The binder covered a helical surface of a PBS lyase HEAT-like repeat protein from Methanomicrobiales. On this surface, an exposed tryptophan and several phenylalanines and methionines formed a hydrophobic band, bordered by glutamates and a few lysines.

Target sequence: MPETHYKRLVSCDKAEKCSVALDLAKIGKPAYQYIVQSLADENEWVRMFMAEALGNIGDAQALPNLLPLLKDEDQMVRFMAAESLGNLGSKDAIPYLEEVCREDNCFVRVSAEEAIEKILK

Starting minibinder, 65 residues: MSEEEKRKKLLEKVKELYEIKKKAEEESDEKKMIEYFREFLRGMKELVETSPSAPIEFDEYKKKQ

Backbone model:
Amino acid sequence: MPETHYKRLVSCDKAEKCSVALDLAKIGKPAYQYIVQSLADENEWVRMFMAEALGNIGDAQALPNLLPLLKDEDQMVRFMAAESLGNLGSKDAIPYLEEVCREDNCFVRVSAEEAIEKILK
Amino acid sequence: MSEEEKRKKLLEKVKELYEIKKKAEEESDEKKMIEYFREFLRGMKELVETSPSAPIEFDEYKKKQ
């Protein structure tokens, strides 16, 4: 039950938070709304795992949820947001990914470049 | 195995993964750099799946770096 996993995520101790987030991600599309809500989690690993989950689901409706993560404070989150936008395949992401290519560090920049290539294939 | 021994083994694994991250940060070949970084992220994900306390160890190691 996705709601049960989400309730665990918001109430569990820090030590279990990442593993509970991965359990939520494994549910996939049925947990979509809870995965989106977890993009605001204080823990950067949770945010990164949820961004990855949206990319794996591949639903274009995740575009407005993933775009703000390109400016997340954590580079792992920015990296995964770029990769997941590449997986969604929407050309609407390209201007945002191009900004990342100009302004971010090497890890995130390369991920954004690969995402653009994937979108344009 | 004592809890202290379990914790030491977990910290050793976290250290190994962070050394891979350091290799990524020092690598000049961008393709190889990103391969190391992805290896680090995948390894940490797998560690979290097998060791629920791993996030605490990430924080402790991160503070010492």
């Amino acid at each position: 039950m996705p709601e049960t996993h989400y309730k665990r995520l918001v109430s569990c101790d820090k030590a279990e938070k990442c593993s509970v987030a991965l359990d939520l991600a494994k549910i996939g599309k049925p947990a979509y709304q809870y995965i989106v809500q977890s993009l605001a989690d204080e823990n950067e690993w949770v945010r990164m795992f949820m961004a990855e989950a949206l990319g794996n689901i591949g639903d274009a409706q995740a575009l407005p949820n993933l775009l703000p993560l390109l400016k997340d404070e954590d580079q792992m989150v920015r990296f995964m947001a770029a990769e997941s936008l590449g997986n969604l395949g929407s050309k609407d992401a390209i201007p945002y990914l191009e900004e990342v290519c100009r302004e971010d560090n090497c890890f995130v920049r390369v991920s954004a470049e690969e995402a653009i290539e994937k979108i344009l294939k | 195995m004592s809890e202290e021994e379990k914790r030491k083994k977990l910290l050793e694994k976290v250290k190994e993964l962070y050394e891979i991250k350091k290799k990524a940060e020092e690598e000049s070949d961008e393709k190889k750099m990103i391969e190391y970084f992805r290896e680090f992220l995948r390894g940490m994900k797998e560690l979290v799946e097998t060791s629920p306390s791993a996030p605490i160890e990430f924080d402790e190691y991160k503070k010492k770096q």

All structures and binding changes described here were computational predictions, not experimental observations.

Helix 2 of the starting binder supplied most of the interface, running from target F107 and F79 past W45 to L22. Helix 1 reached target F107, and helix 3 lay against target K14, A15, C18 and W45. Each trial made one change in the binder, starting from the best design so far.

## Trial 1: M44→I

The change was M44→I in helix 2, and the predicted verdict was strongly destabilizing for binding. The methionine had rested against target W45, whereas the variant could not be placed reliably on the target. A shorter, β-branched side chain may have fitted poorly in this particular design, but there were no dependable contacts to confirm that. The starting design was retained.

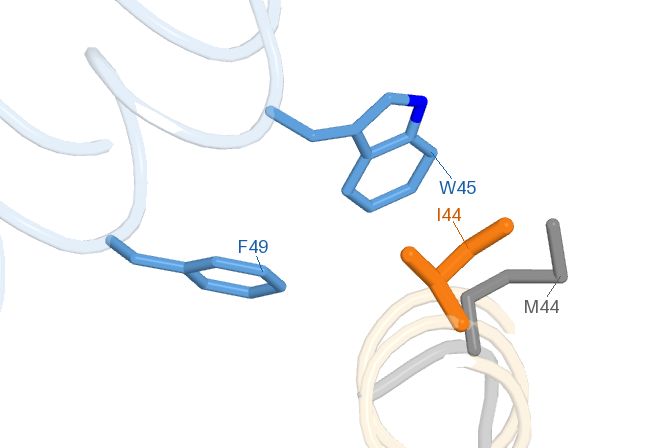
M44→I beside target W45 and F49, with the variant laid onto the earlier pose, the old side chain in gray, the new one in orange and target residues in blue. Each close-up shows one of several predicted models, with close polar atoms joined by dashes; the discussion ignores those that don't recur across predictions.

## Trial 2: P55→I

Introduced into helix 3 of the starting design, P55→I tightened predicted binding. Proline had touched target A15 and C18, while isoleucine lay against C18 and W45. Binder L41 also traded target W45, M76 and F79 for M48, and binder I56 gained target K14. The larger hydrophobic side chain plausibly helped cover the tryptophan, although the surrounding adjustments may have contributed. The change was carried forward.

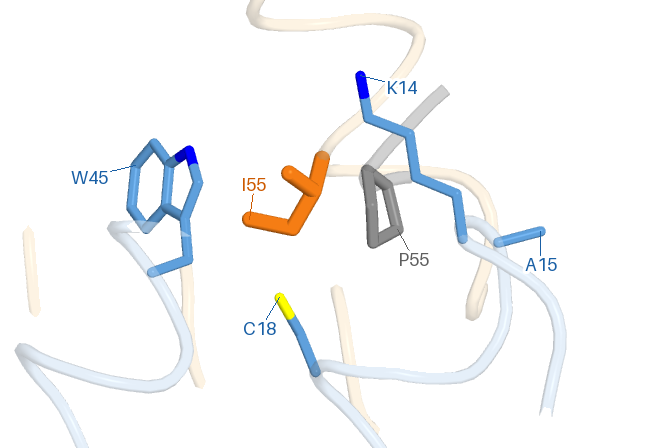
P55→I with target K14, A15, C18 and W45.

## Trial 3: I34→L

The I34→L variant was predicted to perform better against the target than the best design so far. Both side chains reached from helix 2 to target F79 and V110, so the contacts alone did not explain the gain. Leucine generally suits a helix better than isoleucine, and its shape may also have fitted this nonpolar patch more closely. L34 was kept alongside I55.

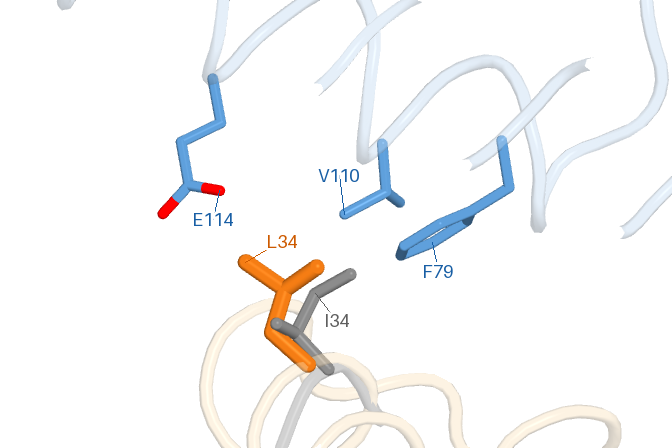
I34→L with target F79, V110 and E114.

## Trial 4: V48→T

V48→T in helix 2, when compared with the best design so far, produced roughly equivalent modelled binding. Threonine kept the valine's contacts with target C18, S19 and L22, and binder I55 additionally reached target F49. The two side chains are similar in shape, and a site that includes a serine apparently tolerated a hydroxyl without rewarding it. Valine remained.

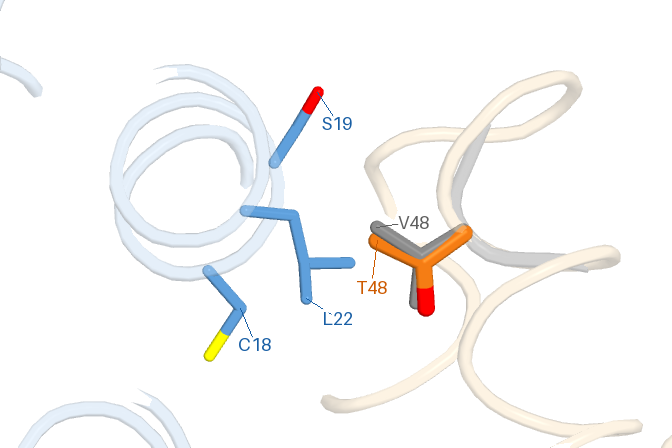
V48→T with target C18, S19 and L22.

## Trial 5: K21→I

K21→I in helix 1 was computed to be unfavorable for binding. Lysine had lain against target M76, presumably through its long hydrocarbon stem, but isoleucine met target F107 instead. Binder M33, V48 and P52 gained contacts, while binder I56 lost target K14. Leaving M76, or placing a β-branched residue in this helix, may have outweighed the new packing. The change was discarded.

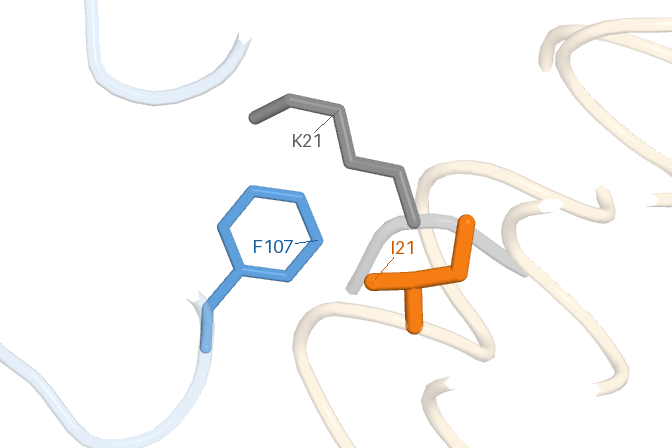
K21→I with target F107, the old binder laid onto the new pose.

## Trial 6: M44→I

The change was again M44→I, now in a binder carrying L34 and I55, and the predicted verdict was stabilizing for binding. Isoleucine sat against target W45, as methionine had. The contrast with trial 1 showed that the result depended on the rest of the binder. Since binder I55 also touched W45, it may have supported an arrangement in which the less flexible isoleucine fitted well. I44 was carried forward.

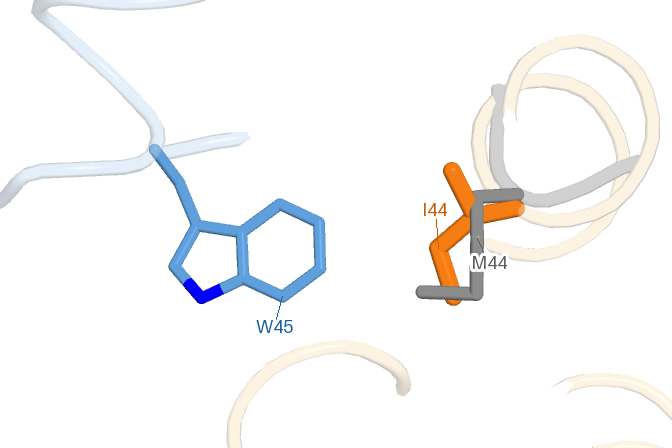
M44→I with target W45.

## Trial 7: K45→Y

Built into helix 2 of the best design so far, K45→Y loosened predicted binding. Lysine had laid its stem across target L22 and F49 and formed a salt bridge with target E52. Tyrosine kept both hydrophobic partners and contacted E52, forming a hydrogen bond to it. A neutral hydroxyl was probably an incomplete substitute for a positive charge beside this carboxylate. Lysine was retained.

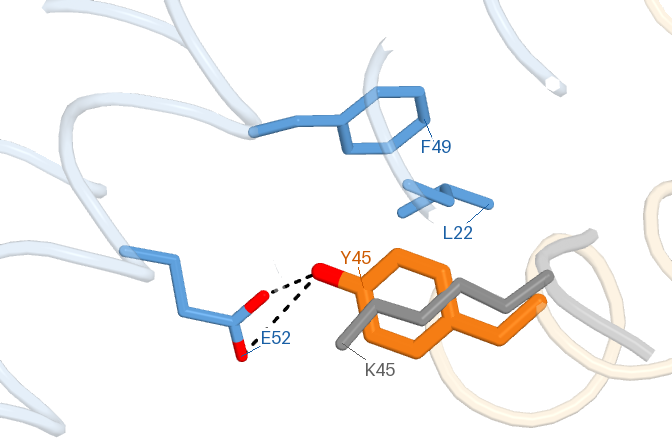
K45→Y with target L22, F49 and E52.

## Trial 8: I55→P

The I55→P variant, which restored the original helix 3 residue, was predicted to perform far worse than the best design so far. Isoleucine had spanned target C18 and W45, and with proline no dependable binding arrangement emerged. As in trial 1, the binder combined I44 with P55, this time with L34 present. This suggested that the benefit of I44 relied on position 55. The reversion was not kept.

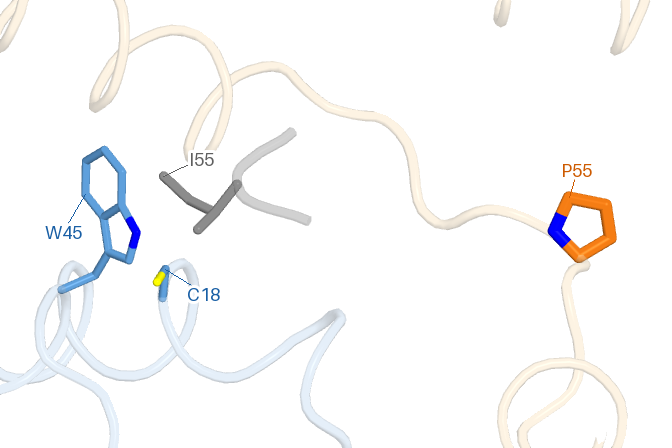
I55→P with target C18 and W45, the variant laid onto the earlier pose.

## Trial 9: R38→K

R38→K in helix 2 produced about the same computed binding as the best design so far. Arginine had formed salt bridges with target E83 and E114, whereas lysine only grazed E83. Meanwhile, binder L34 gained target E114 and binder V48 gained target C18. Either that packing compensated, or the bridges contributed little, as is common for ion pairs open to water. Arginine stayed.

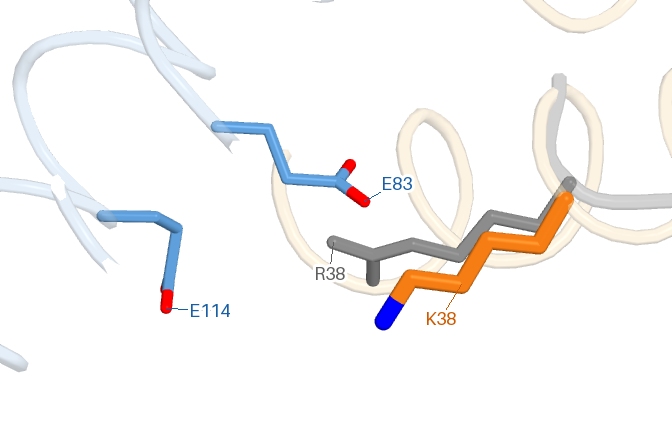
R38→K with target E83 and E114.

## Trial 10: K21→M

K21→M had essentially no predicted effect on binding. Methionine kept target M76 and added F107, and binder Y18 and A24, also in helix 1, came into contact with the target. Against this, binder E25 lost its hydrogen bond to target Q75, binder R38 its bridge to target E114, and binder I55 its contact with target C18. Gains and losses appeared to cancel, and lysine was retained.

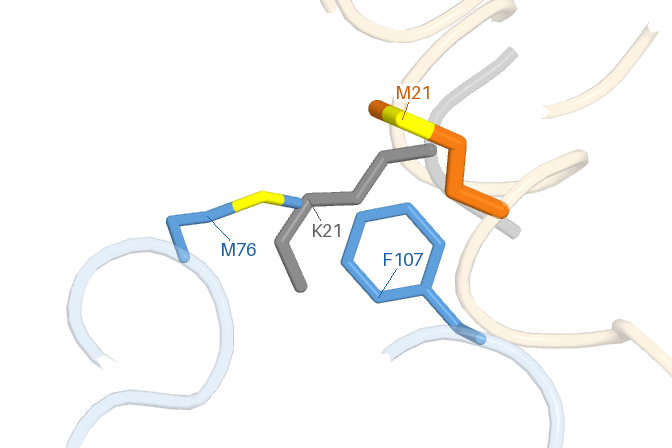
K21→M with target M76 and F107, the old binder laid onto the new pose.

## Trial 11: I44→V

For the change I44→V in helix 2, the modelled verdict was strongly destabilizing for binding. Valine still touched target W45, and binder V48 gained target C18, so the contacts did not account for so large a loss. Valine is one methylene group smaller than isoleucine and may have filled the space beside the indole ring less completely. Isoleucine was kept.

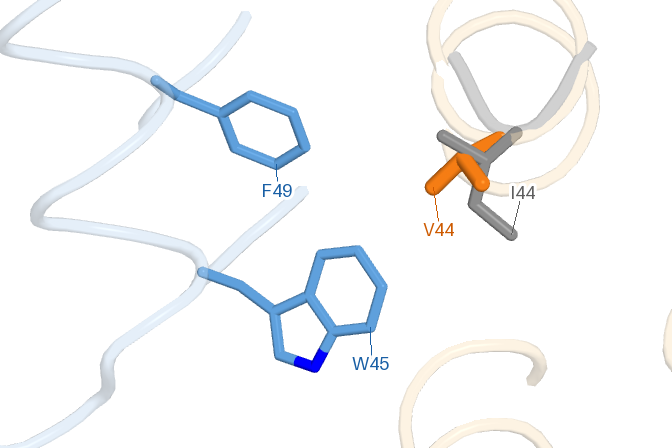
I44→V with target W45 and F49.

## Trial 12: I56→V

Introduced into helix 3 of the best design so far, I56→V preserved predicted binding. Valine maintained the contacts with target K14 and A15, while binder I55 gained target F49 and binder D59 packed against target W45. The same shortening that was costly at position 44 was tolerated here, perhaps because the end of the interface demanded a less exact fit. The change was not adopted.

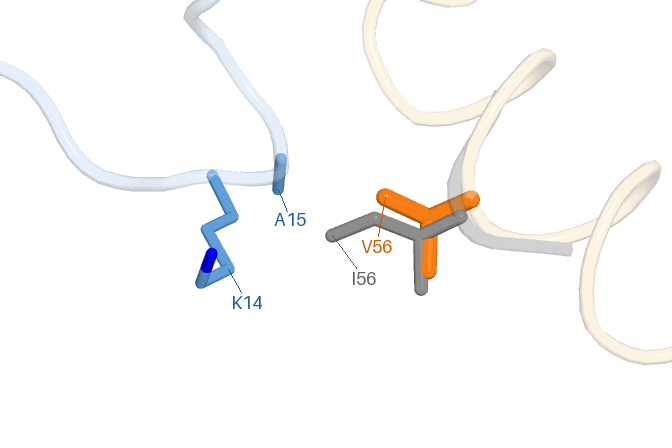
I56→V with target K14 and A15.

## Trial 13: F40→I

The F40→I variant was predicted to perform far worse against the target than the best design so far. Phenylalanine had projected from helix 2 onto target W45, and the variant yielded no trustworthy complex. Isoleucine is also hydrophobic, so the reach or flat aromatic surface of phenylalanine was probably what suited the tryptophan. F40 was retained.

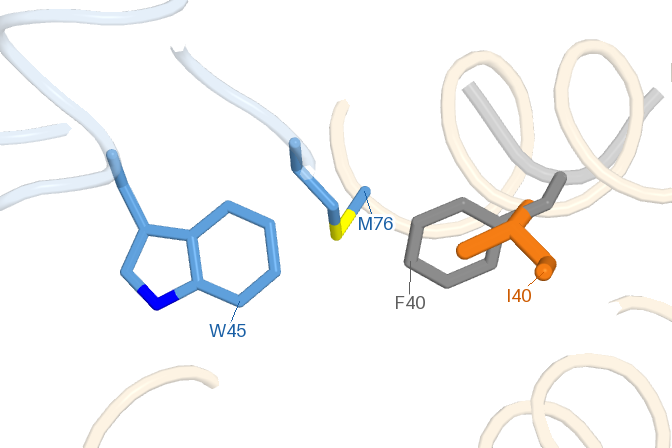
F40→I with target W45 and M76, the variant's new side chain shown beside the old one.

## Trial 14: M33→S

M33→S in helix 2, compared with the best design so far, gave similar predicted binding. Methionine had covered target F107 and V110. Serine instead touched target C106 and hydrogen-bonded to the F107 backbone, and binder E30, L41 and V48 gained target C106, F79 and C18, respectively. These new interactions may have offset the lost hydrophobic bulk. Methionine remained.

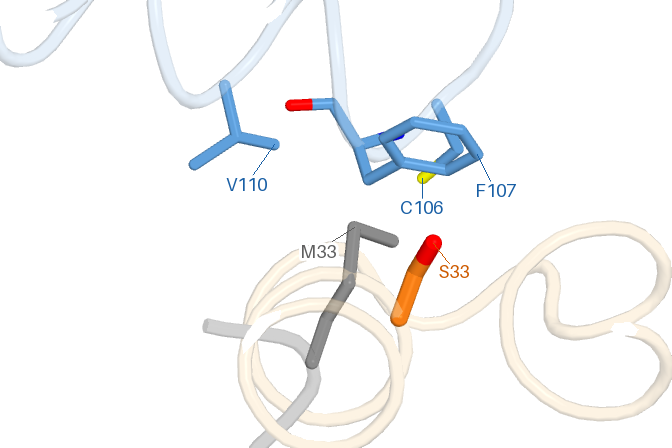
M33→S with target C106, F107 and V110.

## Trial 15: I55→G

I55→G in helix 3 was unfavorable for modelled binding. Lacking a side chain, glycine scarcely reached target C18 and W45, both of which isoleucine had covered. New contacts from binder F40, V48 and D59 did not make up the difference. The result pointed to a contribution from the isoleucine side chain itself, beyond simply relieving the backbone restriction of proline. I55 was kept.

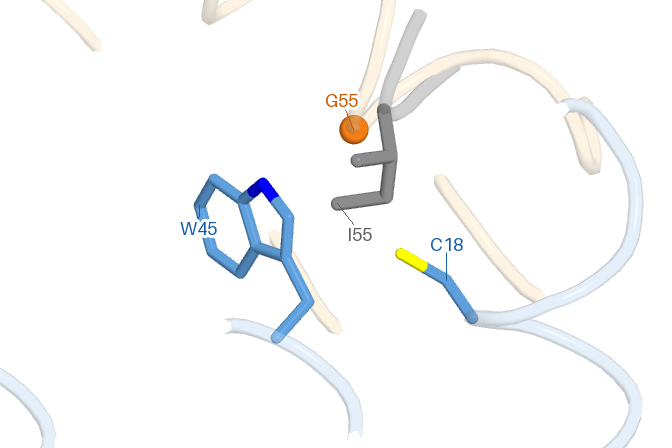
I55→G with target C18 and W45.

## Trial 16: K21→L

For the change K21→L in helix 1, the predicted verdict was neutral for binding. Leucine preserved the contact with target M76, and binder V48 gained target C18. Lysine, methionine and leucine all reached M76 and fared alike, whereas isoleucine missed it and fared worse. Shape therefore seemed to matter more than charge at this position. Lysine stayed.

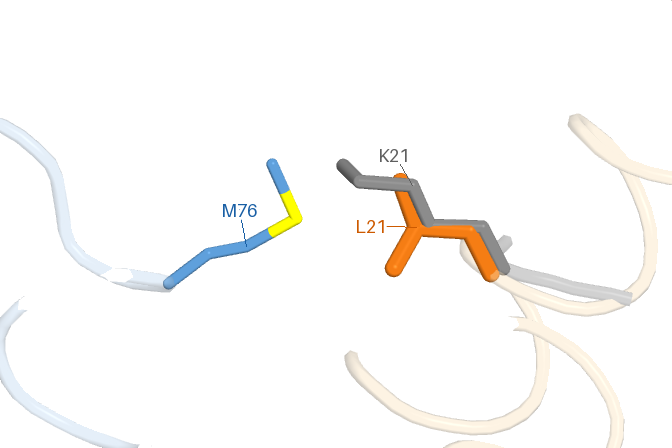
K21→L with target M76.

## Trial 17: K45→L

Placed in the best design so far, K45→L greatly loosened predicted binding. Leucine still extended from helix 2 to target L22 and F49, and binder M33 gained target C106, but the salt bridge to target E52 was gone. Together with trial 7, this suggested that E52 was best served by a positive charge, less well by a neutral hydrogen-bond donor, and poorly by a nonpolar neighbor. The change was discarded.

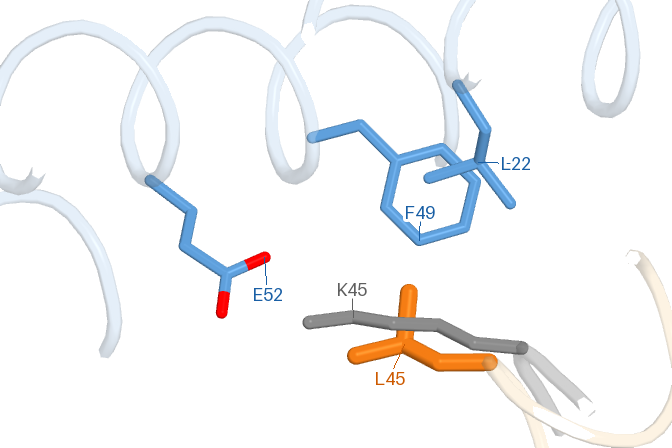
K45→L with target L22, F49 and E52.

## Trial 18: I44→T

The I44→T variant was computed to perform far worse than the best design so far. Threonine remained against target W45, but binder F40 lost that residue, and binder K21 and E25 lost target M76 and Q75, respectively. Binder L41, E49 and P52 made new contacts elsewhere. A smaller, polar side chain probably disturbed the packing around the tryptophan, consistent with the poor result for the similarly sized valine. I44 was retained.

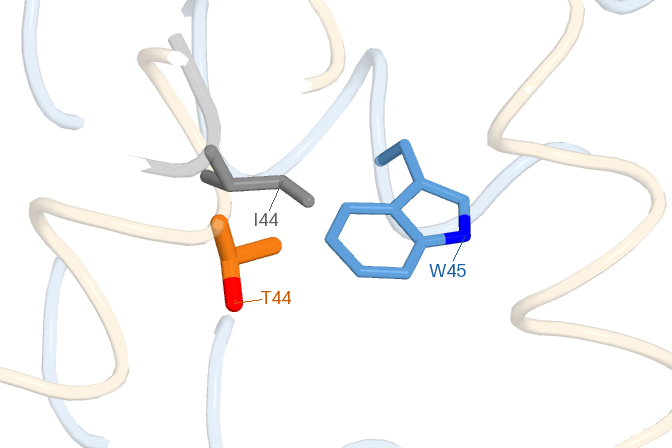
I44→T with target W45.

## Trial 19: E25→T

E25→T in helix 1 produced predicted binding roughly equivalent to that of the best design so far. Glutamate had hydrogen-bonded to target Q75, which the shorter threonine only brushed. This peripheral bond apparently added little, perhaps because water could satisfy both partners. Glutamate was kept.

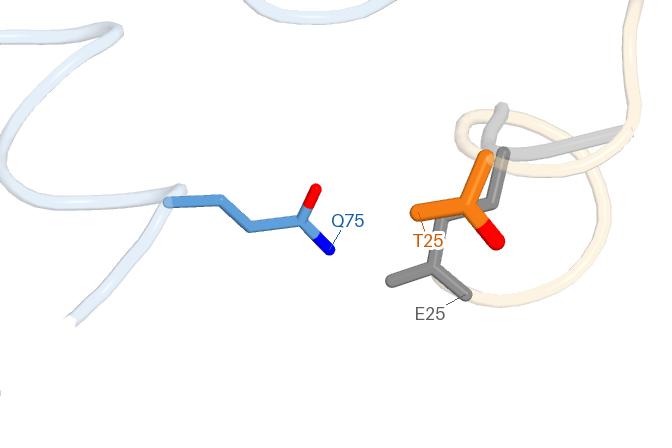
E25→T with target Q75.

## Final design and interface preferences

The best design overall was the one obtained in trial 6, carrying I34→L, M44→I and P55→I. It was predicted to bind far better than the starting design, and its interface was modelled with confidence.

Final sequence: MSEEEKRKKLLEKVKELYEIKKKAEEESDEKKMLEYFREFLRGIKELVETSPSAIIEFDEYKKKQ

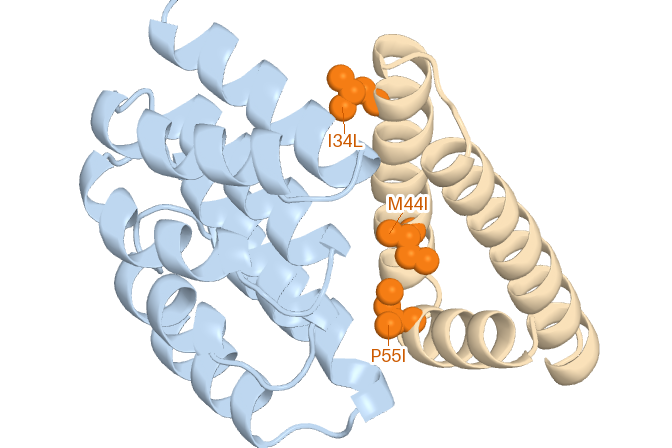
The whole final complex, with the target in pale blue, the binder in pale orange and the side chains changed by I34→L, M44→I and P55→I as orange spheres.

The predictions favored a close hydrophobic enclosure of target W45, with phenylalanine at binder position 40 and isoleucines at 44 and 55. Isoleucine at 44 helped when I55 was present and fared very poorly with P55. They also favored lysine at binder position 45, which covered target L22 and F49 while pairing with E52, and leucine over isoleucine at 34, against target F79 and V110. Binder F37, L41 and F58 added hydrophobic contacts but were never varied.

Binder positions 25, 33, 38, 48 and 56 each tolerated the one alternative tried, without predicted gain, and position 21 accepted side chains that still reached target M76. The predictions argued against isoleucine at binder position 21 or 40, valine or threonine at 44, loss of the positive charge at 45, and proline or glycine at 55.